The target is a bacterial MazF family transcriptional regulator.

Target sequence: MKRGELYRVYNGSKNDPKKYRVFVIVSRQILIDSKFSTVTCAPVYSNYDSISTQVQIGIEEGLKHKSSIHCDELISIPKTLLTNYIGILSEEKLFELKEALTIALEIEY

Starting binder sequence: MREYTDEELRAILAEAIRYEQSPDFDSDDNGGDYVLAFAARFFGDDPPDNERRREAFALLQRLFSLPEYKAYRAEAQ

All structures and binding outcomes here are computed predictions, with no experimental measurement behind them.

## Mutant 1: D26A and R54E

With the starting binder as the template, D26A and R54E send computed binding far down. In the template, binder Asp26 hydrogen-bonds to target His65, while binder Arg54, on helix 4, forms a salt bridge with target Glu5, hydrogen-bonds to Tyr7 and lies against Tyr85. The mutant has no reliable bound structure. A glutamate facing target Glu5 would probably be repelled, and alanine has no hydrogen-bonding side chain, so either mutation could be responsible.

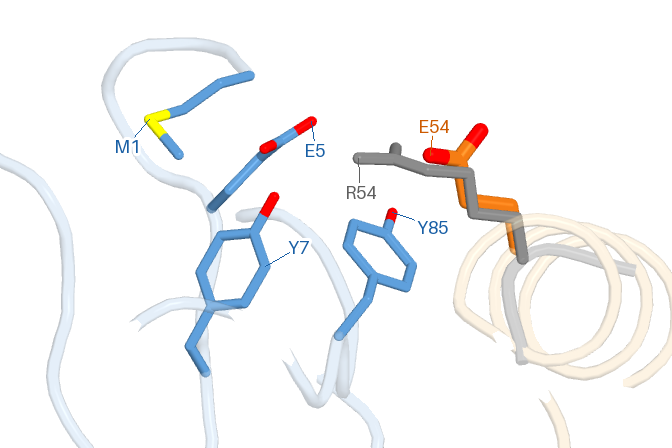
R54E beside target Met1, Glu5, Tyr7 and Tyr85, with the old side chain in gray, the new one in orange and target residues in blue. These views use one predicted model apiece and draw its polar contacts as dashes; a bond that most other predictions lack is treated as absent in the text.

## Mutant 2: D33S and R53S

Computed binding goes up with D33S and R53S. In the binder loop preceding helix 3, Ser33 gives up the aspartate's salt bridge to target Arg8 but still touches Ile86. On helix 4, Ser53 loses the arginine's contact with target Asn84, yet still rests against Tyr85 and bonds to its backbone.

Nearby, binder Val35 gains packing and a main-chain hydrogen bond with target Gly62, and binder Leu36 meets target Arg8, although binder Tyr19, Tyr34 and Asn50 shed some contact. The smaller side chains may let helix 3 settle against the target. Both mutations enter the template.

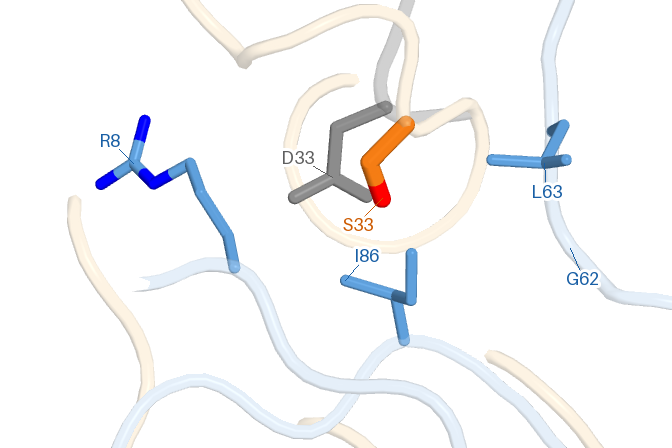
D33S with target Arg8, Gly62, Leu63 and Ile86.

## Mutant 3: S33L and V35T

S33L with V35T is expected to hurt binding severely. Both template residues touch target Ile86, and binder Val35 also sits against target Gly62. The mutant cannot be placed with confidence, so its contacts are unknown. Leucine may crowd the loop, while threonine puts a hydroxyl where valine offers a nonpolar methyl group.

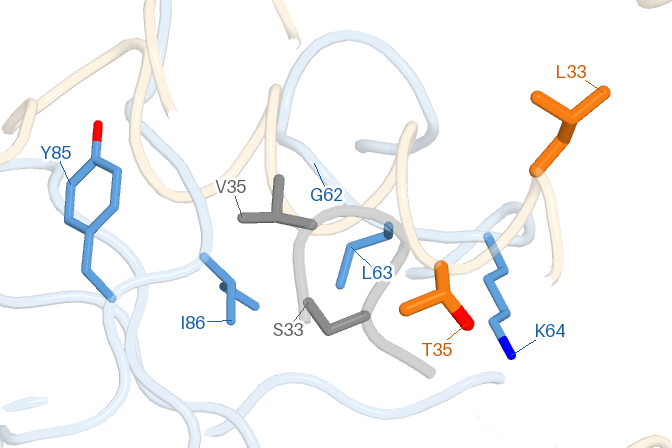
V35T and S33L overlaid on the template's pose, with target Gly62, Leu63, Lys64, Tyr85 and Ile86.

## Mutant 4: Y19L and Q61E

Combining Y19L and Q61E brings computed binding down sharply. Binder Tyr19, on helix 1, hydrogen-bonds to target Lys64, and binder Gln61, on helix 4, only grazes target Ile59 and Glu60. No dependable complex emerges for the mutant. Plausible causes are the missing tyrosine hydroxyl and the new negative charge near target Glu60.

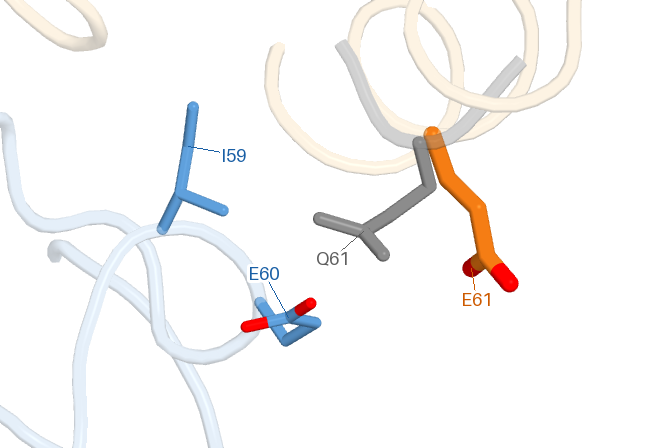
Q61E overlaid on the template's pose, beside target Ile59 and Glu60.

## Mutant 5: A40S and F57L

Computed binding goes far down with A40S and F57L. Binder Ala40, on helix 3, has no consistent partner on the target, whereas Phe57, on helix 4, spreads across target Glu61, Gly62, Tyr85, Gly87 and Ile88. The mutant's placement is uncertain. Glycines leave backbone exposed, which a flat ring probably covers better than a branched leucine, though Ser40 could also disturb the binder's own helix.

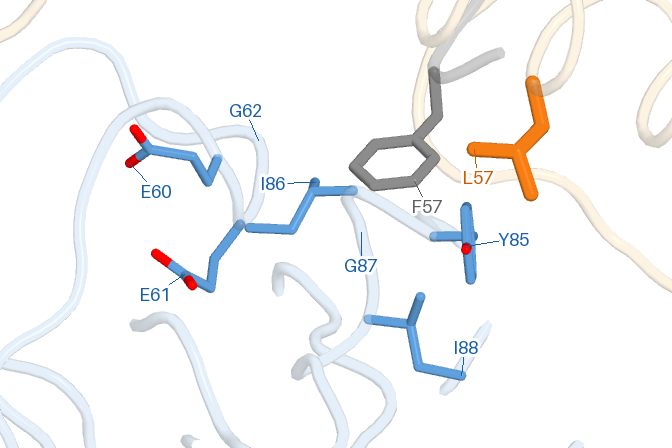
F57L overlaid on the template's pose, with target Glu60 to Gly62 and Tyr85 to Ile88.

## Mutant 6: D26E and N30W

D26E and N30W together are expected to help binding. On binder helix 2, Glu26 preserves the hydrogen bond to target His65. In the loop, Trp30 loses the asparagine's bond to target Lys64 and only brushes that residue and Arg8.

The gains appear at neighboring positions: binder Asp28 forms a salt bridge with target Lys64, the backbone of binder Gly31 bonds to the same lysine, and binder Tyr34 regains contact with target Leu63. This suggests a better-seated loop more than direct packing by tryptophan. The template takes on both mutations.

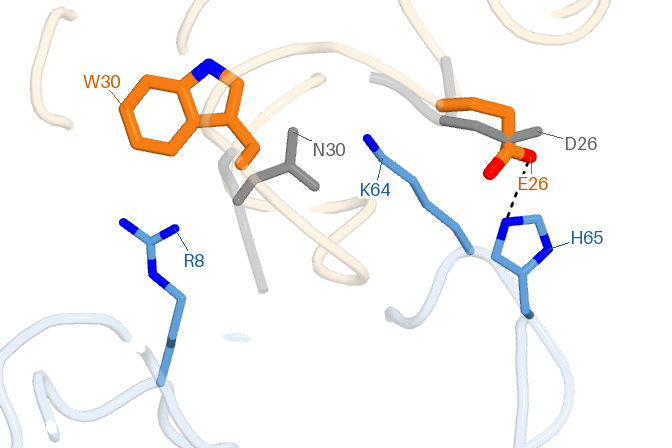
N30W and D26E with target Arg8, Lys64 and His65.

## Mutant 7: D24G and D28A

With D24G and D28A, computed binding goes down steeply. Binder Asp24 makes only slight contact with target Lys64, but binder Asp28 pairs with its charge. The mutant yields no trustworthy pose. Alanine cannot form that salt bridge, and glycine may loosen helix 2, which carries other residues facing the same patch.

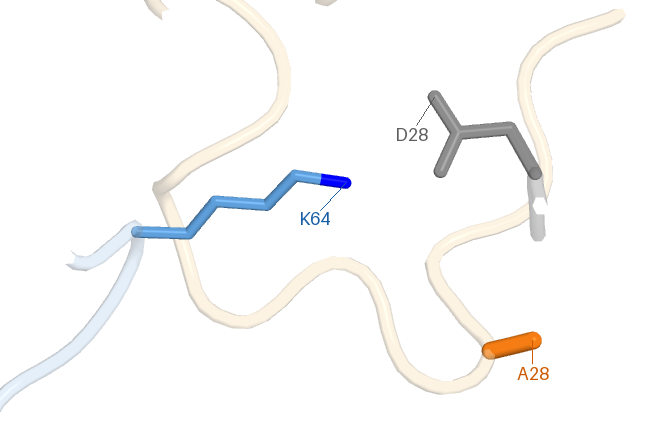
D28A overlaid on the template's pose, beside target Lys64.

## Mutant 8: E26Y and D29F

The pair E26Y and D29F is expected to hurt binding greatly. Binder Tyr26 loses the glutamate's hydrogen bond to target His65 and finds no stable replacement. In the loop, the backbone of Asp29 bonds to target Arg8, whereas Phe29 merely skims it. Acidic residues seem better suited than aromatic rings to this polar, basic part of the target.

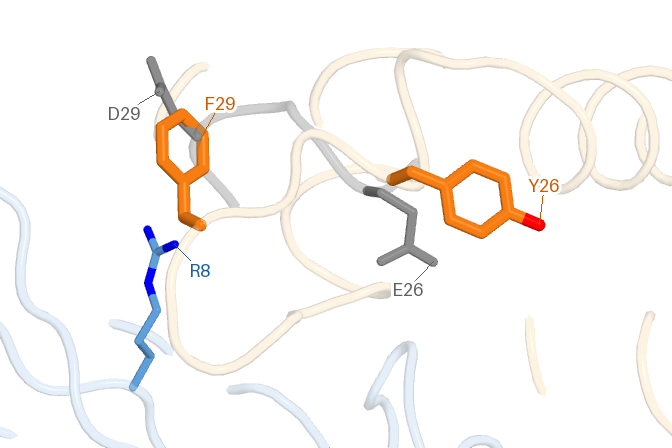
D29F and E26Y near target Arg8, with the template overlaid on the mutant's pose.

## Mutant 9: F25R and V35L

F25R and V35L drive computed binding far down. Binder Phe25, on helix 2, lies against target Lys64 and His65 and bonds to the lysine through its backbone, while binder Val35 fits against target Gly62 and Ile86. The mutant's binding mode is unresolved. Arginine may be repelled by target Lys64, and leucine may be too long for the valine's space.

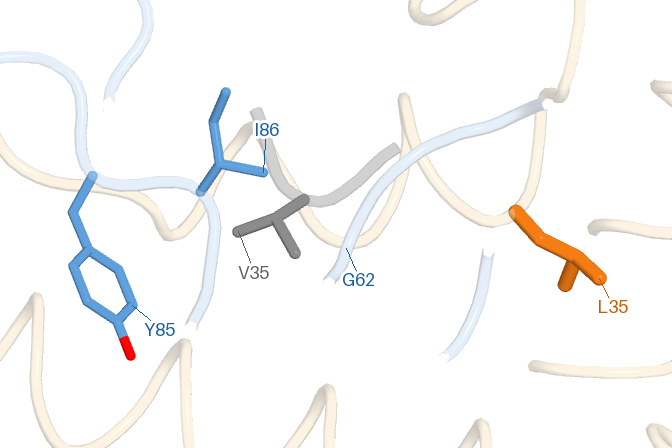
V35L overlaid on the template's pose, with target Gly62, Tyr85 and Ile86.

## Mutant 10: F25Y and E26L

Computed binding goes down with F25Y and E26L. Binder Tyr25 retains the phenylalanine's interactions with target Lys64 but no longer rests on His65, and binder Leu26 trades a hydrogen bond to that histidine for a glancing touch. Binder Tyr19 gains packing against target Lys64, apparently too little to offset the looser hold on His65.

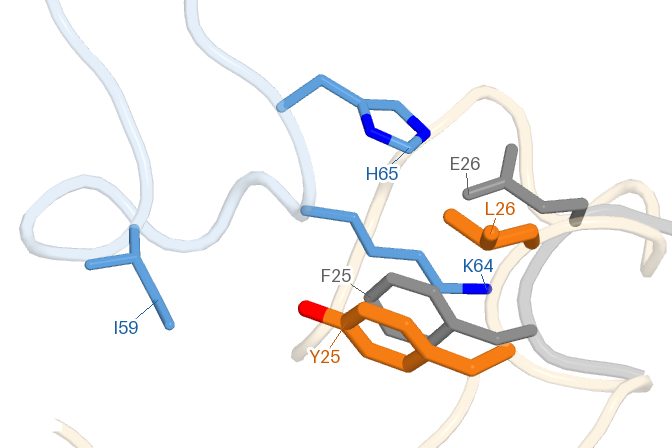
F25Y and E26L with target Ile59, Lys64 and His65.

## Mutant 11: L36K and F64W

Introducing L36K and F64W is expected to hurt binding severely. On binder helix 3, Lys36 exchanges the leucine's packing against target Arg8 and Asn84 for hydrogen bonds to Asn84 and the Tyr85 backbone. On helix 4, binder Trp64 keeps the contact with target Ile59 and adds Glu60.

Elsewhere, target Lys64 loses its hydrogen bond with binder Tyr19 and its salt bridge with binder Asp28, and binder Phe25 leaves target His65. These losses appear to outweigh the gains, which also include new backbone-mediated bonds at binder Asp28 and Asn50.

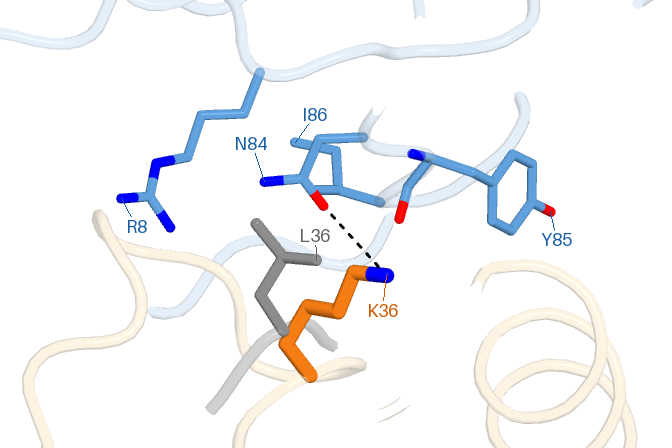
L36K with target Arg8, Asn84, Tyr85 and Ile86.

## Mutant 12: D28F and F57L

Computed binding goes down sharply under D28F and F57L. The first mutation removes the charge that pairs with target Lys64, and the second removes the ring covering the patch around target Gly62 and Gly87. No reliable complex is predicted, as in mutant 5. The repeat casts suspicion on Leu57, although neither mutant isolates it.

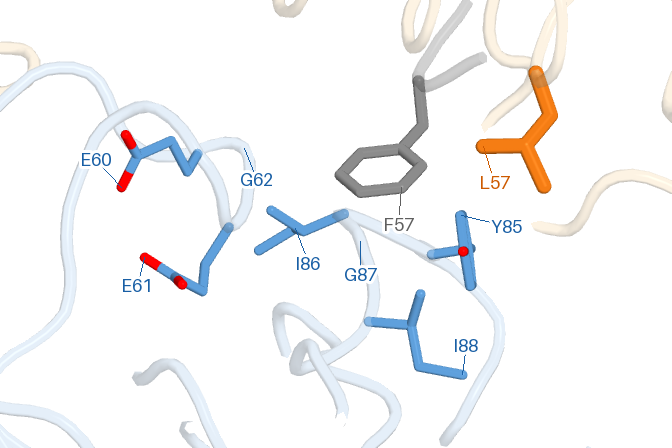
F57L superposed on the template's pose, with target Glu60 to Gly62 and Tyr85 to Ile88.

## Mutant 13: G32N and E75R

With G32N and E75R, computed binding goes up. Binder Gly32, in the loop, offers only a main-chain hydrogen bond to target Lys64. Asn32 keeps it, lies against target Leu63, and adds hydrogen bonds to target Ser67 and the backbone of Lys64 and His65. Its short amide can both donate and accept hydrogen bonds, which suits exposed backbone.

Binder position 75, on helix 5, has no persistent target contact before or after. Asn32 is therefore the likelier contributor, though it is not tested alone. Both mutations join the template.

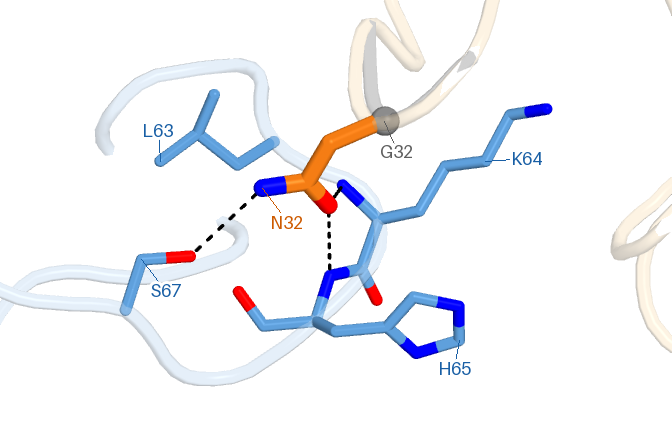
G32N with target Leu63, Lys64, His65 and Ser67.

## Mutant 14: S33Q and S53I

S33Q and S53I are expected to hurt binding greatly. In the template, Ser33 touches target Ile86, and Ser53 contacts target Tyr85 and bonds to its backbone. The mutant has no well-defined position on the target. Both replacements add bulk close to the interface, and isoleucine's side chain cannot hydrogen-bond, so crowding or a lost polar contact may be responsible.

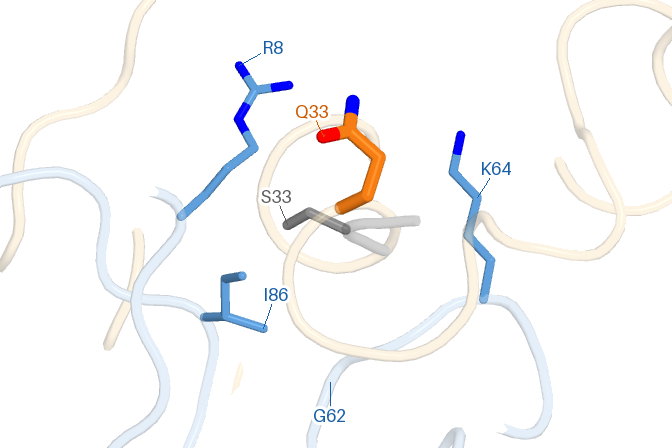
S33Q overlaid on the template's pose, with target Arg8, Gly62, Lys64 and Ile86.

## Mutant 15: F25E and P48S

Computed binding goes far down with F25E and P48S. Binder Glu25 keeps none of the phenylalanine's hold on target Lys64 and His65. Binder loop position 48 stays marginal, with proline grazing target Thr83 and Asn84 and serine only Thr83.

Target Lys64 switches from its template bonds with binder Tyr19 and Asp28 to binder Asp24 and the backbones of Tyr19 and Ser22. Binder Glu26 also releases target His65. The Phe25 ring thus seems to help position this whole region.

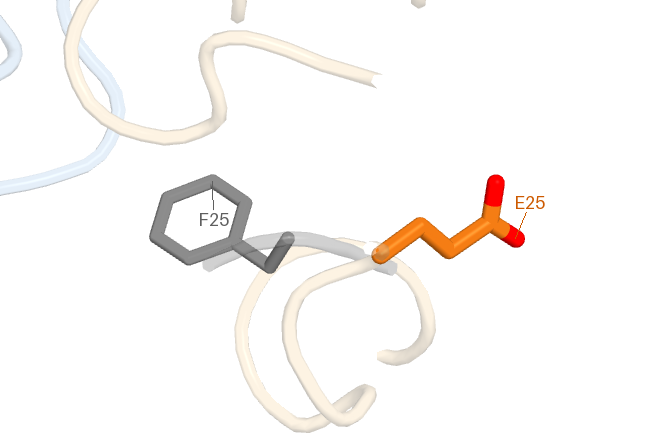
F25E with the template overlaid on the mutant's pose and no target residue near enough to draw.

## Mutant 16: V35F and R73P

V35F with R73P is expected to hurt binding. Binder Phe35 maintains the valine's interactions with target Gly62 but loses Ile86, which binder Leu36 now touches. Binder Ser53 loses its bond to target Tyr85, and binder Phe57 lifts off target Gly62, suggesting that the added ring displaces helix 4. Binder Pro73 drops the arginine's faint contact with target Ile59 and may also distort helix 5.

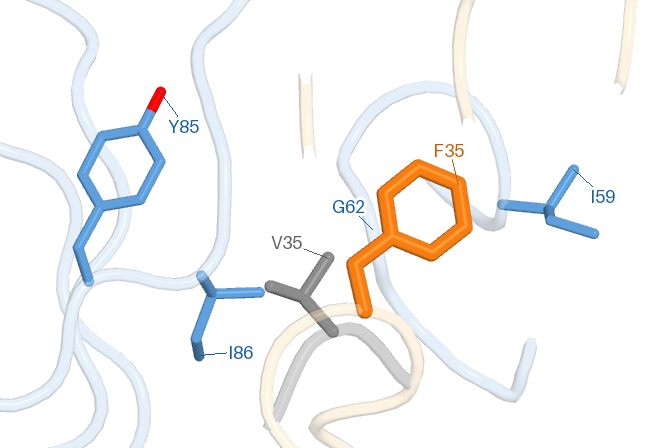
V35F with target Ile59, Gly62, Tyr85 and Ile86.

## Mutant 17: D29Q and S53W

D29Q and S53W take computed binding down steeply. Binder Gln29 preserves the backbone bond to target Arg8. Binder Trp53 spreads over target Thr83, Asn84 and Tyr85 but forfeits the serine's hydrogen bond, and neighboring binder Asn50 loses its bonds to the backbone of target Leu82 and Asn84. The wider packing, even with a new bond from binder Gln61 to the target Glu60 backbone, appears a poor exchange for that polar network.

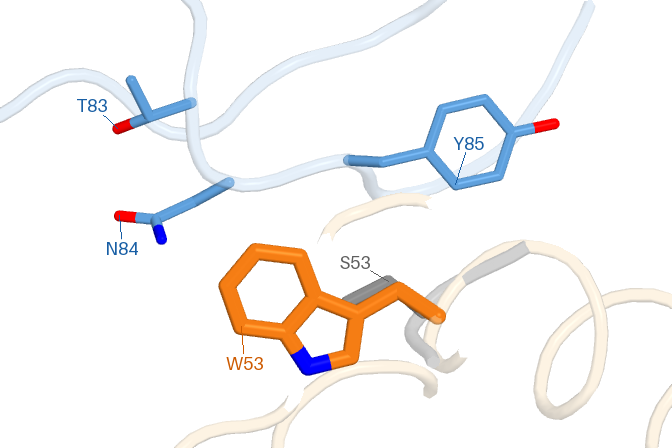
S53W with target Thr83, Asn84 and Tyr85.

## Mutant 18: N32G and S53A

Computed binding goes down with N32G and S53A. Binder Gly32 retains only the main-chain bond to target Lys64, losing the asparagine's other contacts with target Leu63, Lys64, His65 and Ser67. Binder Ala53 still touches target Tyr85 but no longer bonds to its backbone. Both mutations remove side-chain hydrogen bonds, so each probably contributes.

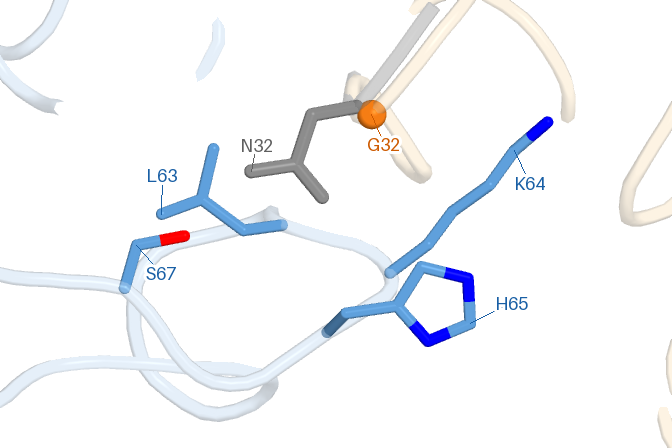
N32G with target Leu63, Lys64, His65 and Ser67.

## Mutant 19: P48L and Y69R

Together, P48L and Y69R are expected to hurt binding. Binder Leu48, like the proline, only brushes target Thr83 and Asn84, but binder Asn50 loses its bonds to the backbone of target Leu82 and Asn84. Proline's rigidity may help hold Asn50 in place. On binder helix 5, Arg69 scarcely reaches target Ile59, a nonpolar side chain that the tyrosine lies against.

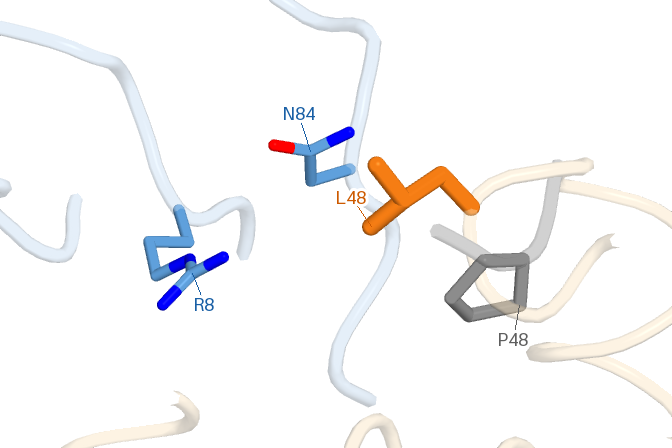
P48L with target Arg8 and Asn84.

## What the predictions favor

The best design overall is mutant 13, whose computed binding is far above that of the starting binder and whose interface is predicted with confidence. It carries D26E, N30W, G32N, D33S, R53S and E75R.

Final binder sequence: MREYTDEELRAILAEAIRYEQSPDFESDDWGNSYVLAFAARFFGDDPPDNERSREAFALLQRLFSLPEYKAYRARAQ

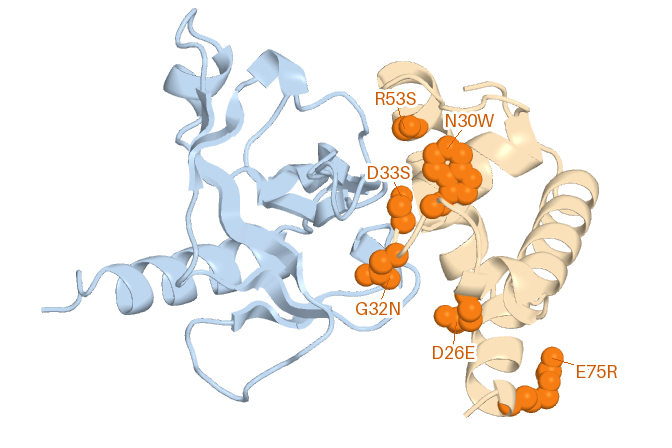
The whole final complex, with the target in pale blue, the binder in pale orange and side chains that differ from the start as orange spheres.

Because mutations come in pairs, preferences at single positions are inferences. Around the target loop from Gly62 to His65, the predictions favor main-chain pairing through binder positions 32, 34 and 35, with an asparagine at 32 adding side-chain bonds. Target Lys64 and His65 are best met by a phenyl ring at binder position 25, acidic residues at 26 and 28, and a hydrogen-bonding tyrosine at 19. Compact binder residues, Ser33 and Val35, suit the space beside target Ile86, with binder Leu36 against target Arg8 and Asn84.

Along target Leu82 to Ile88, the predictions favor small polar side chains that bond to backbone, as binder Asn50 and Ser53 do, and a flat aromatic ring at binder position 57. Binder Arg54 supplies a positive charge for target Glu5, while binder Phe64 and Tyr69 cover target Ile59.

The predictions disfavor added bulk at binder positions 33, 35 and 53, a charge at 25, loss of the acids at 26 and 28, and like charges facing across the interface. They also disfavor new local contacts that come at the cost of the networks around target Lys64 and binder Asn50.